# Fitting a minibinder to a DUF3786 domain

This site on a DUF3786 domain-containing protein from Methanomassiliicoccales poses a mixed chemical problem. Its helices expose greasy valines and leucines among long, positively charged lysines and arginines. A binder has to cover the first group while accommodating the second.

Target sequence: MSNEEWCPGIKEEAYEGALGEAWEKLKGKDLRTVAELSGANLRDRRLYLPTFGRESVIDPVCRSITLGGKEVKQLGAILVLHYLTNASSVQPSGRTVSYRQLPDGNRYYLSFRSRVTEVIGSMFRENPKLLLGAVKLLGAKKREFGVASVSIPVFPKLPVTVILWSGEDKVRGSANLLFDDTAPQHLSTEDLAAVGSFVVTQLLKVKAQMLKDIRSVNTL

Starting binder: MFSSKFKDIEELLEAVKIYLRKRGKNNPTAKDVIDAFAYNGFVGWEEYAEEALDVVKELLKEKD

Predicted complex (target, then binder):
């Protein structure tokens, strides 16, 4: 009887490439230590990691990661595994830095801007208050910066602050995405760019839900 | 720049909506979004295709 029968949905990609390497790194770790450092909870050989105000469920035996009952895509899965395996004992300081201020952050800052912060700014340009949907949907906390801002609990030791600024006729909507200054103690600068992309995917989901809610109210 | 054809994600999402409407796609998939990207000459957004689909589905339900 194969392992596939009792781990339905085992995918061969979980054993290959960067994803396979990330799983192998977790396999080499003591899961109790991983839980202690990452802020995950270890239960029944699974890790339960607070993620965007919800819970990622990490099953190392089946090599599966779900968030809100849905399988996390490969880039998000690699990021979760990197956080689990690299998290340090350092707690968030409450002080924020931009991507450019990260170690070697200048190297790919323009790419981070075009793929993360400009995307966030433009997706909320028409209605910046839609960002506040992240409070309910992502466990975020409202902040008092810009025209709208939130602190998003990506992982327990990795809060991210998103700030929207007012647009003007000559300037499209703009945004900042700020990390805790301790973020480099847990993830590389390259992984923190992936955190930015992960935030974009979750904010697109927020936007879709907020549009749905507005439509439902208007059709009553 | 986000892409040479589009200045920002809102322009891209609107183009995807138009593409799907012209083809009568009532239940689009992430592949349909990727096809719309290719039709419009866009590269580099495939990683967001599923979440972009979520937004486009809501935009398709709006009256013009």
């Amino acid at each position: 009887m194969s392992n596939e029968e009792w781990c339905p949905g085992i995918k061969e990609e979980a054993y290959e490439g960067a994803l396979g390497e990330a799983w192998e790194k977790l396999k080499g770790k003591d899961l109790r230590t991983v839980a202690e450092l990452s802020g995950a909870n270890l239960r029944d050989r699974r890790l339960y990691l607070p993620t965007f105000g919800r819970e990622s469920v990490i099953d190392p035996v089946c090599r599966s990661i779900t968030l809100g009952g849905k399988e996390v895509k490969q880039l998000g899965a690699i990021l979760v595994l990197h956080y689990l395996t690299n998290a340090s004992s350092v707690q968030p300081s409450g002080r924020t830095v931009s991507y450019r201020q990260l170690p070697d952050g200048n190297r790919y800052y323009l790419s981070f801007r075009s793929r993360v912060t400009e995307v966030i700014g433009s997706m909320f340009r028409e209605n910046p208050k839609l960002l506040l949907g992240a409070v309910k949907l992502l466990g975020a906390k409202k902040r008092e910066f810009g025209v709208a801002s939130v602190s998003i609990p990506v992982f327990p030791k990795l809060p991210v602050t998103v700030i929207l600024w007012s647009g003007e006729d000559k300037v499209r909507g703009s945004a900042n995405l700020l990390f805790d200054d301790t973020a480099p103690q847990h993830l590389s600068t390259e992984d923190l760019a992936a955190v930015g992309s992960f935030v974009v995917t979750q904010l697109l989901k927020v936007k879709a839900q907020m549009l749905k809610d507005i439509r439902s109210v208007n059709t009553l | 720049m986000f892409s040479s054809k589009f200045k920002d994600i809102e322009e891209l999402l609107e183009a995807v909506k138009i593409y799907l409407r012209k083809r009568g796609k009532n239940n689009p998939t992430a592949k349909d979004v990727i096809d719309a990207f290719a039709y419009n000459g866009f590269v580099g957004w495939e990683e967001y295709a599923e979440e972009a689909l979520d937004v486009v589905k809501e935009l398709l339900k709006e009256k013009d």

The binder has 64 residues, and every higher-numbered residue mentioned here belongs to the target. All structures and binding changes are computed from predicted interfaces, not measured. Each design is built from, and compared with, the best so far, called the working design.

## Helix 1 and the central patch

Q: What does I9F/E11D/E14K do? Binder I9 rests against target V119, S122 and M123, E11 forms a salt bridge with R172, and E14 has no regular partner.

A: It comes out far ahead in the prediction and becomes the working design. F9 spans V119 and L204, D11 pairs with R125, and K14 pairs with E126, despite lying near R125. Aromatic packing and new charge pairs may both help, but their effects cannot be separated.

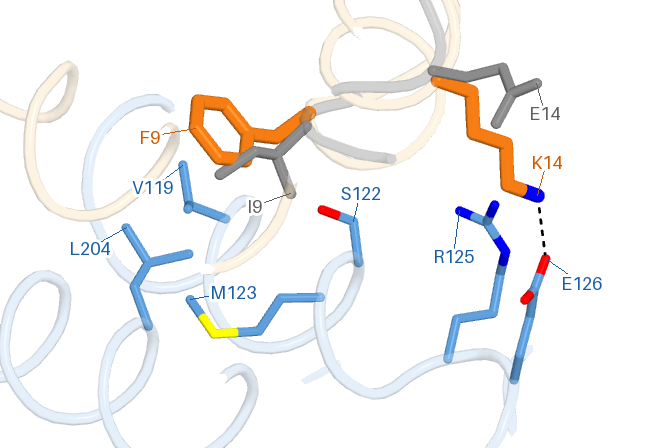
I9F and E14K beside target V119, S122, R125, E126 and L204, with old side chains gray, new ones orange and target residues blue. The close-ups each come from a single predicted structure, whose polar contacts are dashed; a bond that most other predictions lack is treated as absent in the text.

Q: How does Y48F fare? Binder Y48, in helix 3, lies against target V119, S197, V200, T201 and L204 and hydrogen-bonds to the backbone of R115.

A: The swap is predicted to weaken binding greatly, and the binder cannot be placed reliably. Only a hydroxyl is removed, suggesting that its hydrogen bond helps anchor the ring.

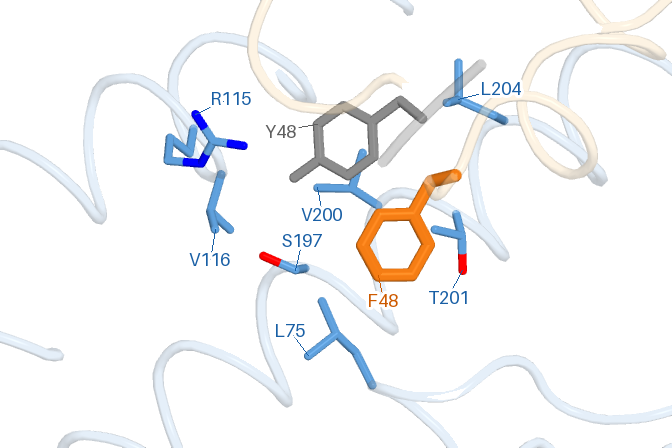
Y48F laid onto the earlier pose, among target R115, S197, V200 and L204.

Q: What about L59M? Binder L59, late in helix 3, only grazes target L211.

A: It is predicted to be advantageous and joins the working design. M59 still just brushes L211, while distant binder residues K7 and D8 gain contact with R172 and R125, respectively. The local contacts do not explain the gain.

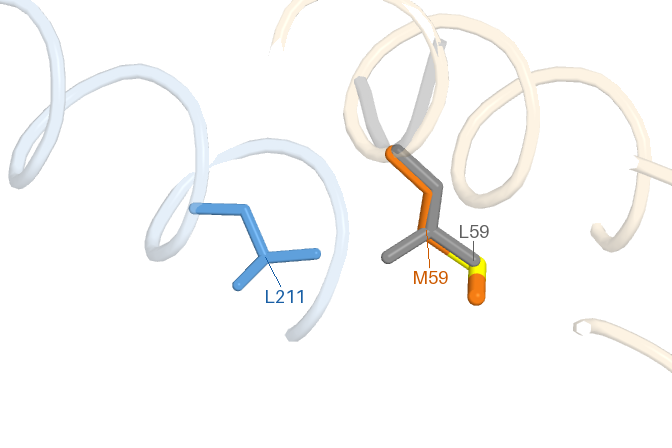
L59M beside target L211.

Q: What happens with Y48D, which puts an acid where the tyrosine meets target V200, L204 and the R115 backbone?

A: This design falls far behind in the prediction. The binder sits differently, with D48 forming a salt bridge to R95. A short, charged side chain probably cannot fill the tyrosine's largely nonpolar seat or donate its hydrogen bond.

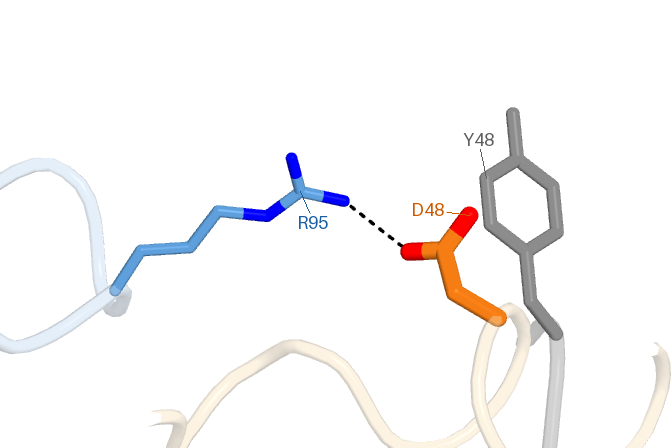
Y48D near target R95, with the old binder laid onto the new pose.

Q: And W45F? Binder W45, in the loop before helix 3, leans on target R115 and V119.

A: The swap is predicted to be very damaging. F45 keeps R115 but loses V119, and binder D8 loses its hydrogen bond to S122. The larger indole seems necessary to cover both neighbors.

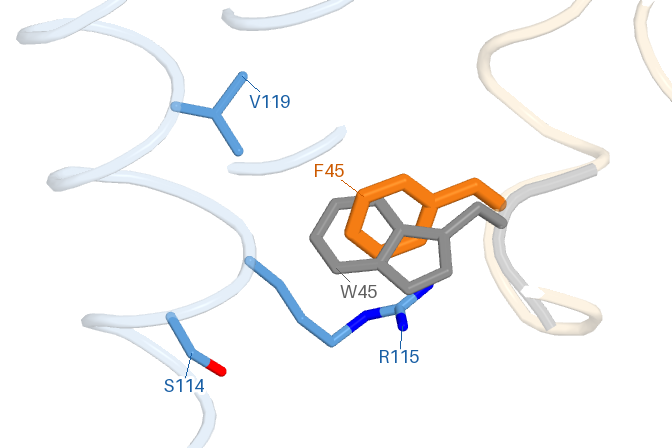
W45F beside target S114, R115 and V119.

## The charged rim and the face of helix 3

Q: What follows from D8T/E10Q? Both binder acids, around the start of helix 1, hydrogen-bond to target S122. D8 also pairs with R125, and E10 with K207.

A: Binding is predicted to weaken sharply. T8 still touches S122 and Q10 hydrogen-bonds to K207, but both salt bridges and the hydrogen bonds to S122 disappear. This basic edge probably favors negative charge, though either swap could dominate.

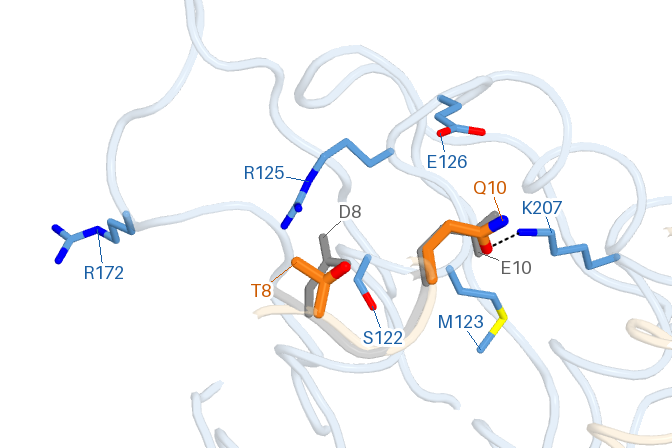
D8T and E10Q near target S122, R125, R172 and K207.

Q: How does E50K/K61I compare? Binder E50 lightly brushes target K70 and K73, while K61 lies against the similarly charged R215.

A: It comes out far behind in the prediction. I61 keeps the R215 contact, and K50 has no lasting partner. Placing a positive charge near target lysines may outweigh any relief at R215, but neither swap is tested alone.

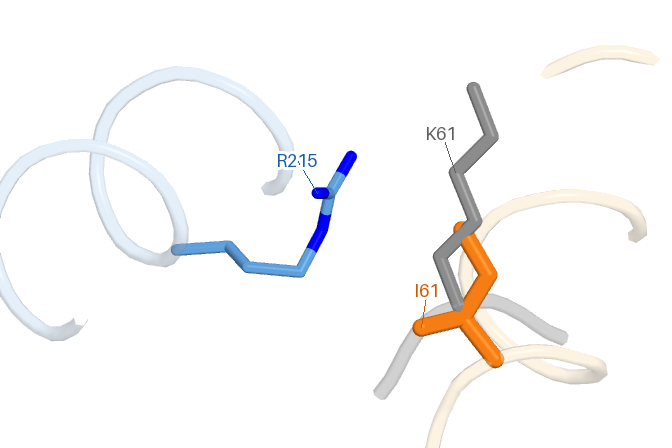
K61I beside target R215.

Q: Where does D54Q/V55K/K61R land? Binder D54 skims target K205 and A208, V55 nestles against L204, K207 and A208, and K61 meets R215.

A: The combination is predicted to be highly damaging. The binder adopts another pose, in which none of the new residues holds a target contact. One plausible cause is putting a charged lysine into valine's nonpolar spot beside K207.

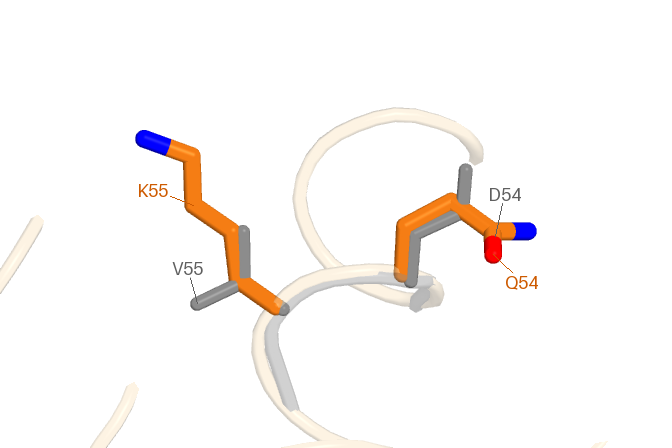
V55K and D54Q, with the old binder laid onto the new pose and no target residue close enough to draw.

Q: What does K7R/E47R/E51Q change? The backbone of binder loop residue K7 hydrogen-bonds to target R172. E47 hydrogen-bonds to K73 and S197, while E51 pairs with K73 and touches T201, L204 and K205.

A: It is predicted to weaken binding severely. The pose changes and all three positions disengage. Losing two acids and adding a positive charge probably suits this basic surface poorly.

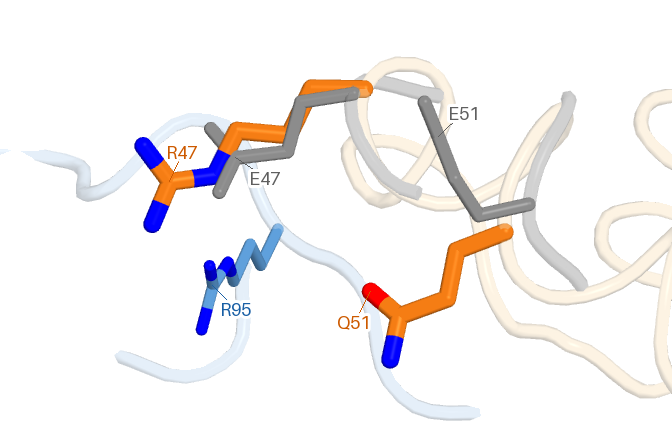
E51Q and E47R with target R95, the old binder laid onto the new pose.

Q: How about D54N/V55L/M59F? Binder V55 sits against target L204, K207 and A208, flanked by glancing contacts from D54 to K205 and A208, and from M59 to L211.

A: The design ends up far behind in the prediction, with no dependable binding arrangement. Extra bulk might crowd the facing helices, but there are no contacts to confirm that.

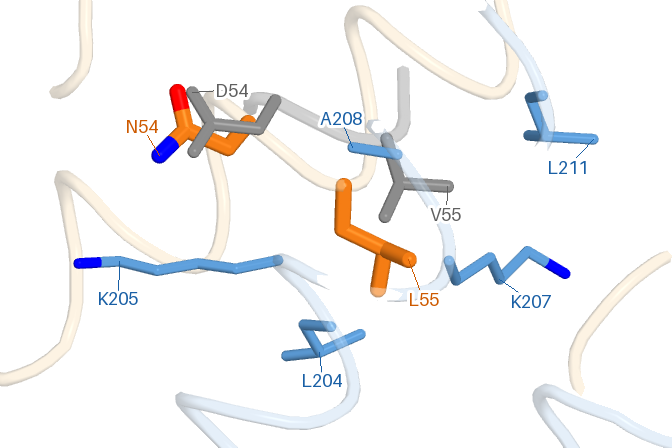
V55L and D54N laid onto the earlier pose, near target L204, K207 and A208.

Q: What comes of K7T/Y48F? Binder K7 contacts target R172, and Y48 makes its hydrogen bond to the R115 backbone.

A: Predicted binding is much weaker, and the binder's placement is uncertain. Y48F does this alone, so the result says little about T7.

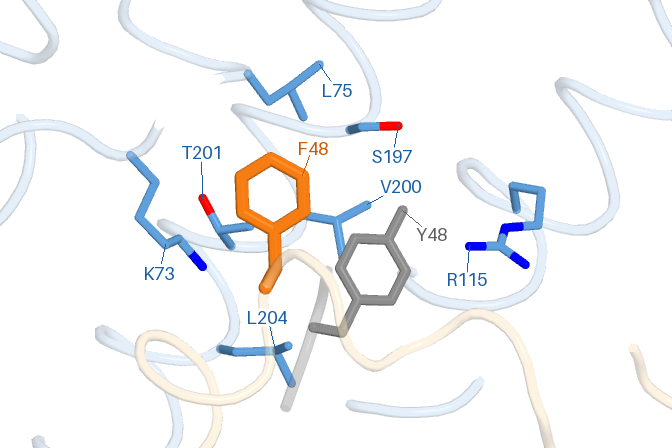
Y48F laid onto the earlier pose, near target R115, S197, T201 and L204.

Q: How does E10Q/E47K/D54S perform? Binder E10 engages target S122, R125 and K207, E47 bonds to K73 and S197, and D54 just reaches K205 and A208.

A: Together they are predicted to be strongly damaging. In a different pose, Q10 and S54 lack stable partners and K47 lies near the positive R95. Stripping acids from the binder is again a likely cause.

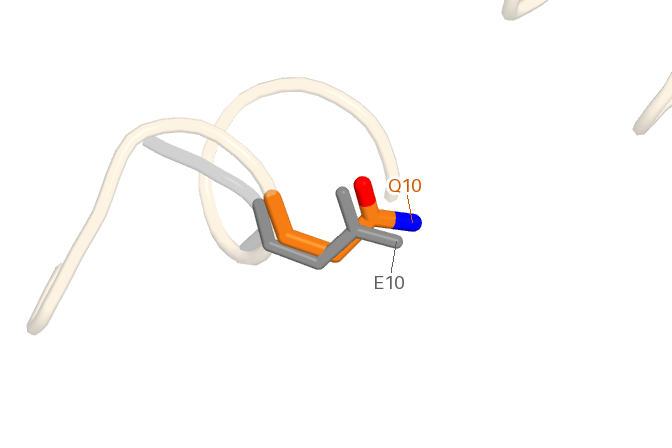
E10Q, with the old binder laid onto the new pose and no target residue within drawing range.

## The first turns of helix 3

Q: What is the effect of E51G/L53A? Binder E51 pairs with target K73 and lies along T201, L204 and K205. L53 has no consistent target contact.

A: The pair is predicted to strengthen binding and is carried into the working design. G51 only skims L204 and K205, A53 stays off the target, and binder E47 gains contact with L75. Several contacts with R125 vanish, including D11's salt bridge. Smaller side chains may let the helix settle better, but the contacts offer no clear explanation.

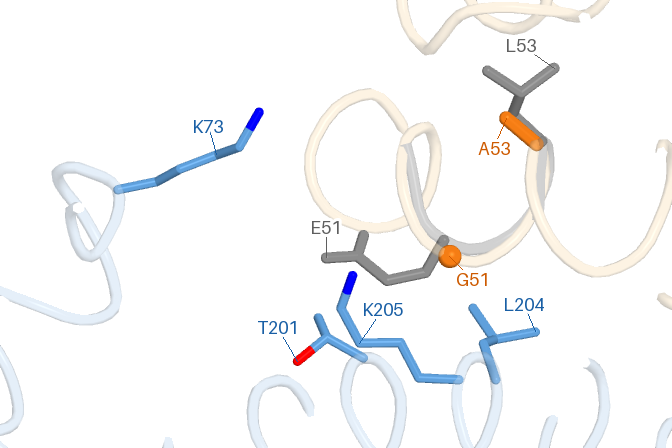
E51G and L53A with target K73, T201, L204 and K205.

Q: What about E47S/Y48L/A52F? Binder E47 touches target L75 and bonds to S197, Y48 now hydrogen-bonds to both R115 and S197, and A52 grazes L204.

A: This design trails far behind in the prediction and cannot be positioned with confidence. Leucine lacks tyrosine's ring and hydroxyl, a likely cost, although the other swaps may contribute.

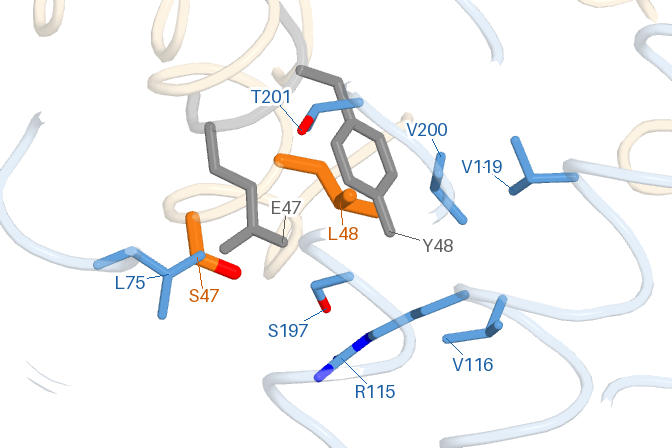
Y48L and E47S near target L75, R115, S197 and V200.

Q: How does D8N/Y48W/E58A turn out? Binder D8 pairs with target R125, Y48 fills the patch around V200, and E58 lies along A208, L211 and K212 while pairing with R215.

A: It is predicted to weaken binding greatly. W48 keeps the R115 backbone bond but loses V119, T201 and the hydrogen bond to S197. N8 still touches S122, and A58 meets L211 and R215, but neither forms a salt bridge. Ring shape, lost charge or both could be responsible.

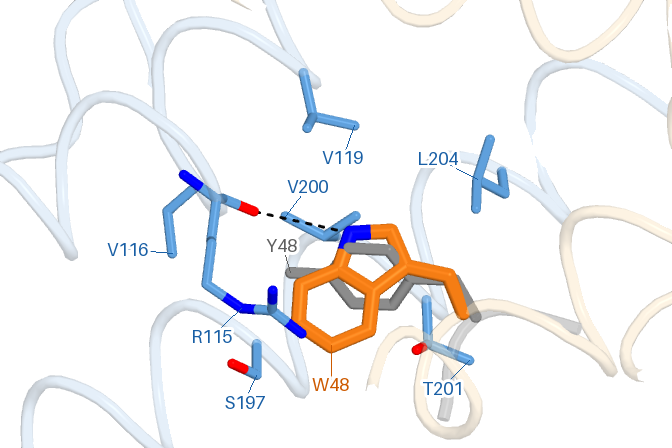
Y48W among target R115, V119, S197, V200 and L204.

Q: And F9Y/Y48L/E50A? Binder F9 contacts target V119 and S122, Y48 bonds to R115 and S197, and E50 now pairs with K73 and K205.

A: The set is predicted to be very damaging. The pose shifts, with Y9 adding M123 and L204, L48 touching R115, S197 and V200 without hydrogen bonds, and A50 losing both lysines. The losses at 48 and 50 are plausible causes, and Y9 cannot be judged separately.

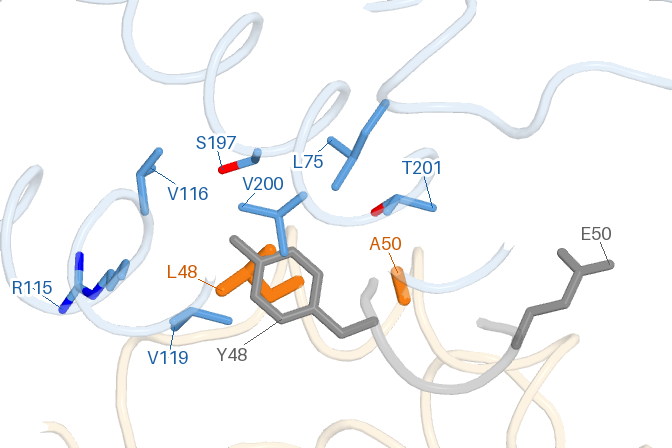
Y48L and E50A with target R115, V119, S197 and V200.

## The whole interface

The best design overall carries I9F/E11D/E14K/E51G/L53A/L59M. It comes out far ahead of the start in the prediction, with a confidently modelled interface.

Final binder: MFSSKFKDFEDLLKAVKIYLRKRGKNNPTAKDVIDAFAYNGFVGWEEYAEGAADVVKEMLKEKD

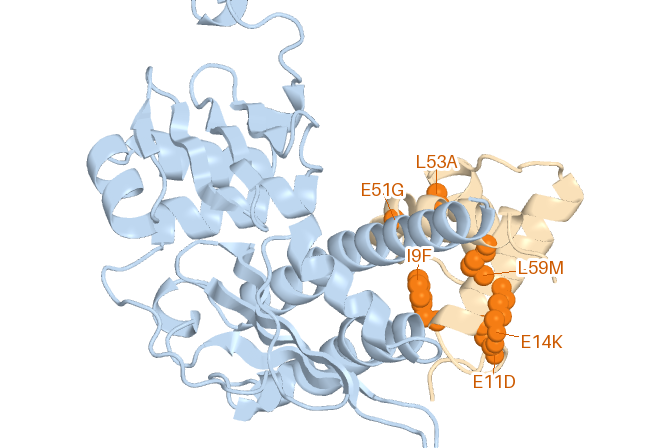
The final complex, with the target pale blue, the binder pale orange and changed side chains as orange spheres.

The predictions favor an aromatic center. Binder position 48 wants tyrosine, whose ring covers target V200 and L204 while it hydrogen-bonds to S197 and the R115 backbone. Tryptophan at 45 spans R115 and V119. Phenylalanine at 9, against V119, and a compact valine at 55, against L204 and A208, also appear suitable, though that evidence comes from combined swaps.

Around this center, the predictions favor acids facing the target's bases: D8 with R125, E10 with K207, E50 with K73 and K205, and E58 with R215. Binder E47 adds a hydrogen bond to S197. Not every salt bridge is needed, since the best design has glycine at 51. The modelled results argue against replacing Y48, shrinking W45, adding bulk or charge at 55, or turning the acids at 47 and 50 into bases.